The target was KY438_04165, a bacterial nucleoid-associated protein, and the binder was a nanobody. The site combined an acidic helical surface, broken by hydrophobic side chains, with a neighbouring strand and glycine-rich loop.

Target sequence: MPDLGNLMAQAQQMQERLLAAQAEAAEAVVEGQAGGGAVRVEVSGAMEFRSVTIAPAAVDPNDVEMLQDLVLAALHDATAKLEELQRDVTEGLGLGGEGGSGPGADLGGLLG

Starting nanobody: EVQLVESGGGLVQAGGSLRLSCVASGIDLNRGEHAWYRQPPGNERDWVATIISRYTLYADSVKGRFTVSRDNAKNTLYLQMNSLEPEDTATYYCWDQRHRIWGQGTLVTVSS

Modelled complex:
């Protein structure tokens, strides 16, 4: 007969690993970007927006809509990278998922 | 099944011109950011140009020489490259932000 106490210990260890991985993911910071880096935003896995960087080349008083579109694209890029980070954490625990990549910074260092 | 396919690369003498094409399948070129990147031999992939909505942005190194455009009837993104320099030698890639995909690349070689 399988040892019930051993199975419960394994389950508890998996739960502890999951919680630790989720806490680590919440502290991770990703960078979304658009326009070749003309707009960059930093956001944590806990959805804390930490910085916005706008290159002077993206700032044109006659082209405010361009800056608005670039900011939106950078935010979408950031959220896509956060989704990849959550998927990579799940994959590292054997829960499934797919990796992805795009221009600029890569999430590969997070899972090492 | 989304796809980007670049073509139009080749060998050209310095001062010459080339037009690259990026045919998109399953992708709305009017939504999100689309971009050209290039990877010089032995180097990292560098941003070249972006088209987002009606706006275009260019890296300083190509500004005034390269033009990105979109033909909705052919669902194709173009990069017109004029006044080519040996430093423009690279594999050129098309990028779609919404699906986070690259094309296969097309090689441009500029001889002096």

All structures and binding outcomes here were computed, and none was measured. Residues are numbered sequentially along each chain, not by an antibody scheme. Every mutation was in the binder, and each mutant was compared with its parent, the best design up to that point.

At the start, binder E33 in CDR1, framework W47 and T50 in CDR2 lay against the target's A34–G36 stretch. Other CDR2 residues covered target positions from D63 to L70, and R100 in CDR3 reached target D77 and E84.

## Mutant 1: S53I, Y55H

In CDR2, S53 grazed target D69, while Y55 packed against target D63, E65 and M66 and hydrogen-bonded to E65. The pair of mutations was predicted to be deleterious. No reliable binding pose emerged, so neither new side chain could be assigned contacts or blame.

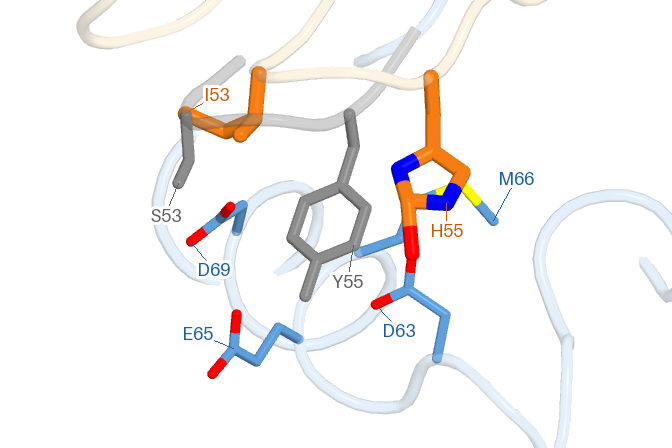
Y55H and S53I near target D63, E65, M66 and D69, with old side chains gray, new ones orange and target residues blue. In every panel, a dashed line is a polar contact in that particular model; the text counts only contacts that most of the models share.

## Mutant 2: E33G, L57T

Binder E33 rested on target A34 and hydrogen-bonded to the G35 backbone, and L57 in CDR2 rested on target L70. Predicted affinity decreased sharply, and the placement became uncertain. Glycine removes the hydrogen-bonding side chain and threonine offers less hydrophobic surface, so either could have mattered.

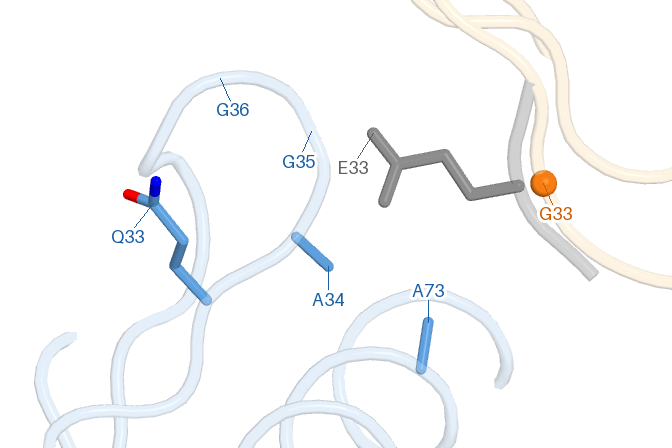
E33G, superposed on the parent's pose, near target Q33, A34, G35 and G36.

## Mutant 3: E33S, I52N, L57F

Along with E33 and L57, this mutant changed I52, which lay across target D69 and L70. It was expected to be a much weaker binder and had no dependable pose. Polar asparagine may have been a poor partner for the target's leucine, though the other mutations were not ruled out.

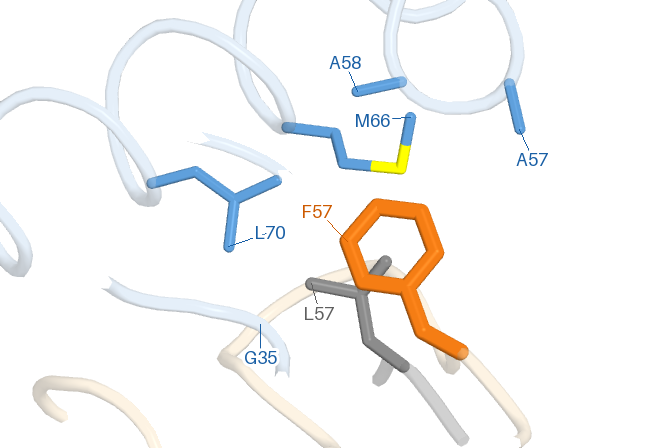
L57F near target G35, M66 and L70.

## Mutant 4: Y55E, L57H

These mutations replaced the binder tyrosine on target D63, E65 and M66 and the leucine on target L70. They were predicted to be very harmful, leaving the binding mode unresolved. A glutamate beside the target's carboxylates would plausibly be repelled.

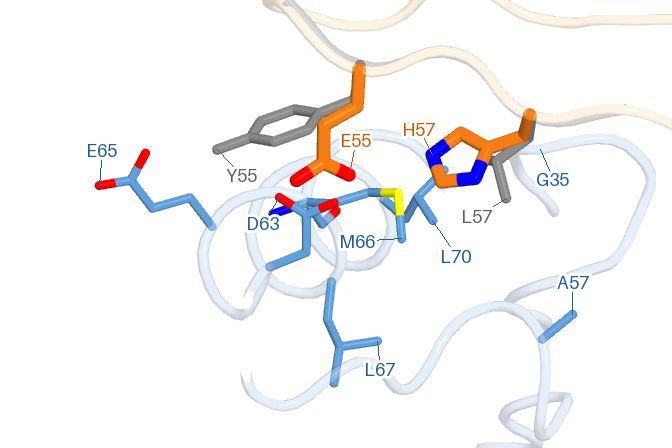
Y55E and L57H, superposed on the parent's pose, near target D63, E65, M66 and L70.

## Mutant 5: T50V, L57Y

Binder T50 sat against target G35, and L57 against target L70. Predicted affinity fell steeply, with no trustworthy pose. Valine keeps threonine's shape without its hydroxyl, whereas tyrosine adds considerable bulk, so crowding at position 57 was one possible cause.

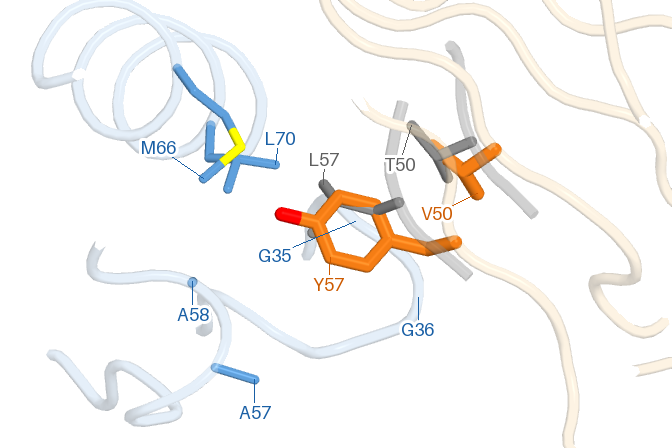
L57Y and T50V near target G35, G36, M66 and L70.

## Mutant 6: I52F, Y55R, R100S

Binder I52 and Y55 covered the target from D63 to L70, and R100 formed salt bridges with target D77 and E84. The combination was predicted to be strongly deleterious and could not be placed reliably. Moving an arginine from CDR3 to CDR2 while enlarging position 52 changed too much to single out a cause.

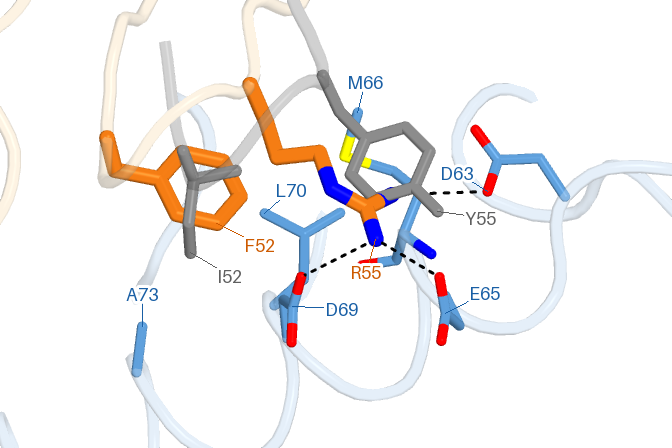
Y55R and I52F near target D63, E65, M66, D69 and L70.

## Mutant 7: S53N, Y55Q, L57A

Binder S53 only brushed target D69, while Y55 and L57 packed on target residues including M66 and L70, respectively. A far weaker binder was expected, and no clear pose was found. Losing both the ring and the leucine probably left too little cover for those hydrophobic residues.

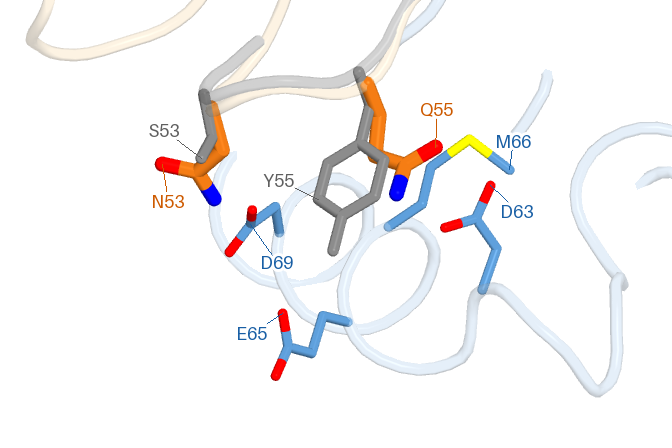
Y55Q and S53N, superposed on the parent's pose, near target D63, E65, M66 and D69.

## Mutant 8: Y55S, L57V

Both mutations shortened binder side chains, the one over target D63, E65 and M66 and the one over L70. Predicted affinity decreased, and the pose was again uncertain. Serine retains a hydroxyl but lacks tyrosine's reach and flat surface, which may have cost packing.

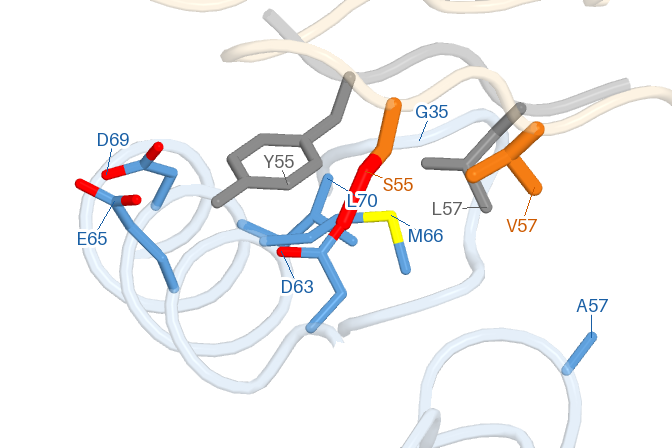
Y55S and L57V near target D63, E65, M66 and L70.

## Mutant 9: E33D, L57V

Binder E33, bonded to the target G35 backbone, and L57, against target L70, each lost a carbon. This was predicted to be very harmful and yielded no credible pose. Since charge and hydrophobic character were preserved, side-chain length or shape seemed to matter at one or both positions.

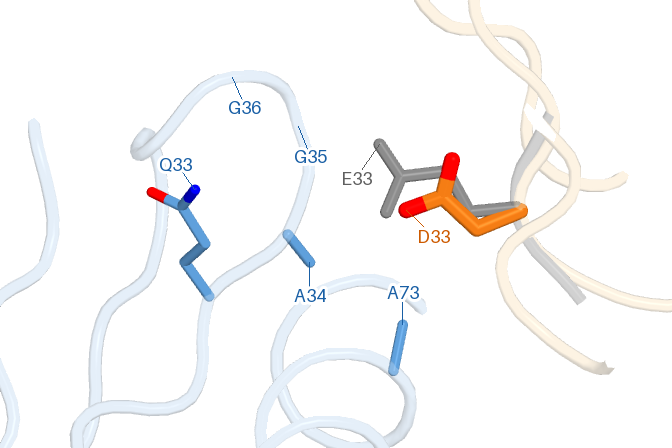
E33D, superposed on the parent's pose, near target Q33, A34, G35 and G36.

## Mutant 10: R54K, R100Q

Binder R54 in CDR2 formed a salt bridge with target E65, as R100 did with target D77 and E84. The mutations were predicted to be beneficial, and this mutant became the parent.

K54 kept the bridge to E65, while Q100 hydrogen-bonded to D77 and packed on target A80. The pose shifted: binder S53 gained a hydrogen bond to target D69, and Y55 now bonded to target D63 and the M66 backbone. A better-seated CDR2 may have outweighed the lost charge pairing, though the separate effects of the mutations were unknown.

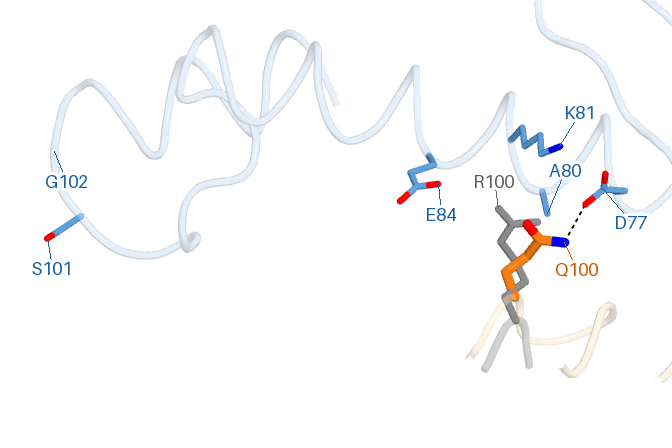
R100Q near target D77, A80, K81 and E84.

## Mutant 11: E33D, Y55R

In the new parent, E33 still held target A34 and G35, and Y55 lay on target D63, E65 and M66. Predicted affinity dropped sharply, and no pose could be trusted. Arginine's charge should suit this acidic patch, but it apparently could not make up for the lost ring, the shorter acid at position 33, or both.

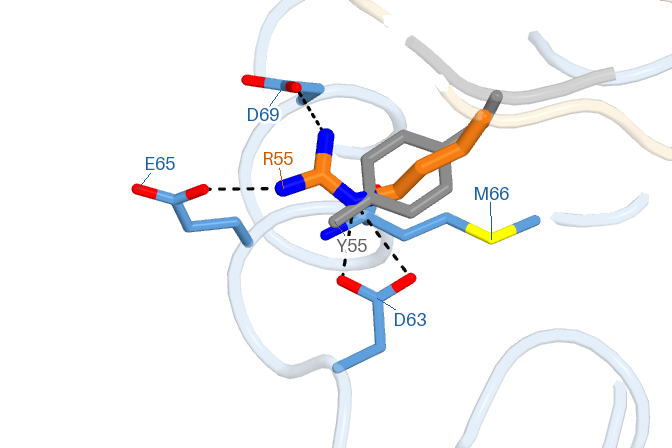
Y55R near target D63, E65, M66 and D69.

## Mutant 12: E33D, S53T, Y55H

Binder E33 was hydrogen-bonded to the target G35 backbone, S53 to target D69, and Y55 to target D63 and the M66 backbone. The mutant was expected to be a weaker binder.

T53 and H55 preserved the hydrogen bonds at their positions, but H55 packed only on M66. D33 lost its backbone bond and merely skimmed the target around G35. Aspartate was probably too short, although reduced packing at position 55 may also have contributed.

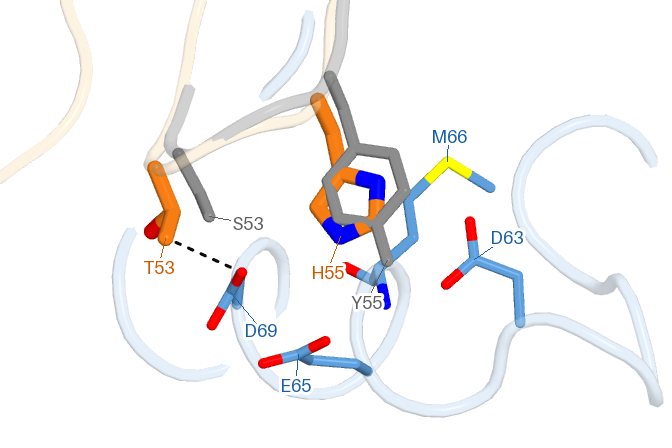
Y55H and S53T near target D63, E65, M66 and D69.

## Mutant 13: I52L, L57G

Binder I52 packed on target D69 and L70, whereas L57 now made only light contact with target G35, A38 and L70. The mutations were predicted to be strongly deleterious, with no settled pose. Such light contact did not explain so large a loss, but glycine may have loosened CDR2 itself.

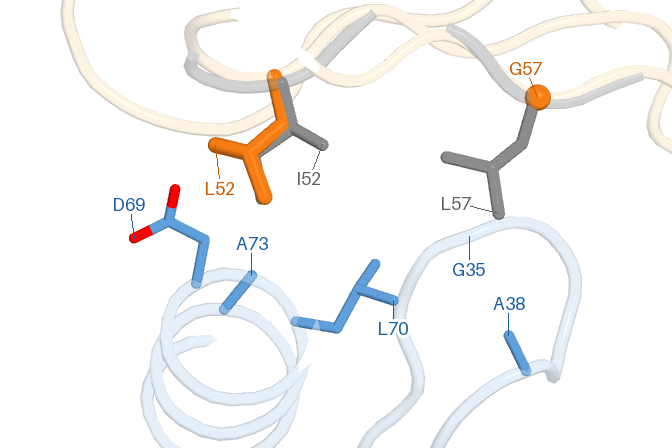
I52L and L57G, superposed on the parent's pose, near target G35, A38, D69 and L70.

## Mutant 14: I52T, Q97R

Binder I52 lay on target D69 and L70, and Q97 in CDR3 grazed target A73, H76 and D77. A much weaker binder was expected, and its placement was unreliable. Threonine may have weakened the hydrophobic contact, or arginine may have been too large despite the nearby aspartate.

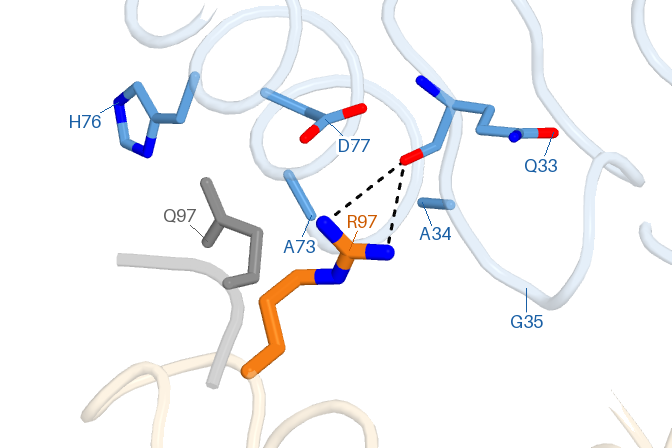
Q97R near target A73, H76 and D77.

## Mutant 15: T50Y, S53V, Y55H

Binder T50 touched target G35, S53 bonded to target D69, and Y55 covered target D63, E65 and M66. Predicted affinity decreased greatly, without a convincing pose. Tyrosine may not have fitted against the glycine loop, and valine could not retain the serine's hydrogen bond.

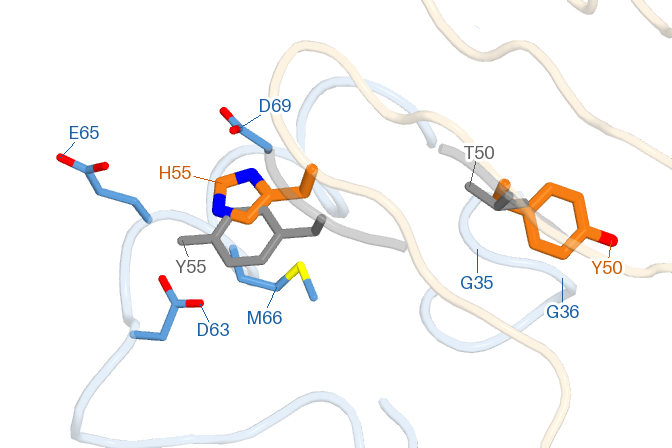
Y55H and T50Y near target G35, G36, D63, E65 and M66.

## Mutant 16: G32Y, Y55H, Q97S

G32 in CDR1 had no consistent target contact, Y55 lay on target D63, E65 and M66, and Q97 brushed target A73, H76 and D77. Together the mutations were predicted to be helpful, and they were carried forward.

Y32 packed on target H76. H55 packed on target E65, M66 and D69 and hydrogen-bonded to D69, while binder S53 lost its bond to that residue. S97 touched the target only lightly. Elsewhere, binder I52 reached target A73, R98 formed a salt bridge with target E83, and Q100 packed on target K81.

Y55H had also appeared in mutants predicted to be weaker, so the gain may have depended on the added ring at position 32 or the smaller residue at 97.

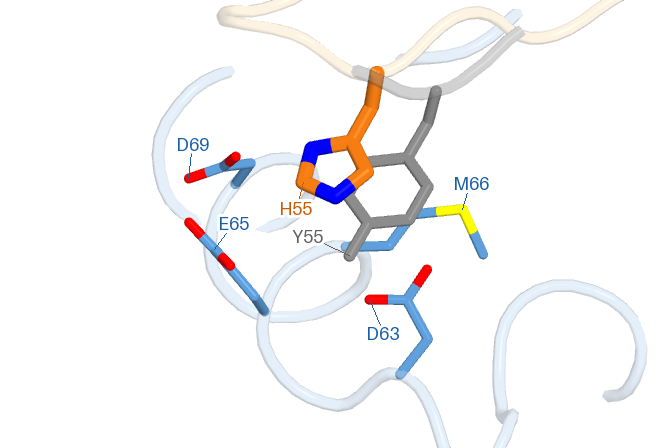
Y55H near target D63, E65, M66 and D69.

## Mutant 17: I52L, S53Y

Binder I52 now packed on target D69, L70 and A73, while S53 scarcely met D69. Predicted affinity increased, making this mutant the parent.

L52 kept the same partners, and Y53 packed on D69, so the added ring was a plausible but unisolated source of the gain. Leucine's acceptance here also suggested that L57G had been the main problem in mutant 13, although the parents differed.

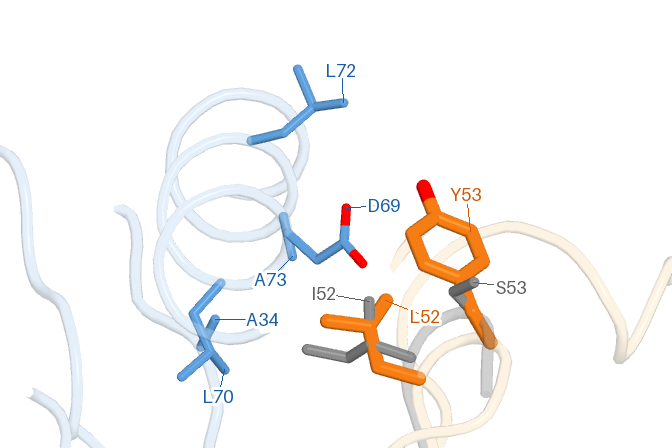
I52L and S53Y near target D69, L70, L72 and A73.

## Mutant 18: E33Y, Y53W

Binder E33 held target A34 and the G35 backbone, and Y53 rested on target D69. The pair was predicted to be harmful, and the parent was retained.

Y33 hydrogen-bonded to the side chain and backbone of target Q33 and packed on Q33, A34 and D77. Binder Q100 also gained a hydrogen bond to target K81. However, the G35 bond was gone and W53 made no lasting contact, and these losses apparently outweighed the additions.

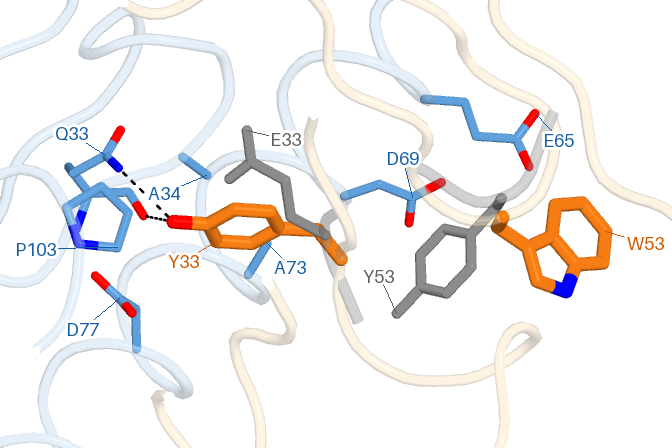
E33Y and Y53W near target Q33, A34, D69 and D77.

## The final design and its interface

The best design was mutant 17, carrying G32Y, I52L, S53Y, R54K, Y55H, Q97S and R100Q. It was expected to be a much stronger binder than the start, although its modelled interface had only moderate confidence.

Final nanobody: EVQLVESGGGLVQAGGSLRLSCVASGIDLNRYEHAWYRQPPGNERDWVATILYKHTLYADSVKGRFTVSRDNAKNTLYLQMNSLEPEDTATYYCWDSRHQIWGQGTLVTVSS

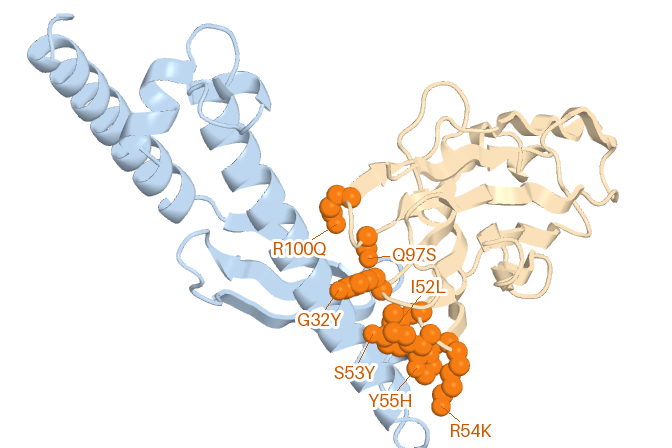
The final complex, with the target pale blue, the binder pale orange and side chains that differ from the start shown as orange spheres.

At the target's strand and glycine loop, the predictions favored keeping binder E33 for its bond to the G35 backbone, with W47 and T50 lying against the loop. Framework Y37 also hydrogen-bonded to target Q33. Over target M66, L70 and A73, they favored leucine at binder position 57 and leucine or isoleucine at 52.

Around target E65 and D69, they favored a positive residue at binder position 54, a hydrogen-bonding ring such as histidine or tyrosine at 55, and tyrosine at 53. Farther along the helix, the preferred arrangement put binder Y32 on target H76, a small residue at 97, R98 against target E83, and neutral Q100 bonded to target D77 and packed on A80, K81 and E84.

Every mutant that replaced E33, T50 or L57 was predicted to be weaker, as was every one with a polar or aromatic residue at 52 or a residue without a ring at 55. Because mutations always came in groups, these are cautions rather than isolated effects. Despite the target's acidity, the predictions favored close fit and well-placed hydrogen bonds over added arginines.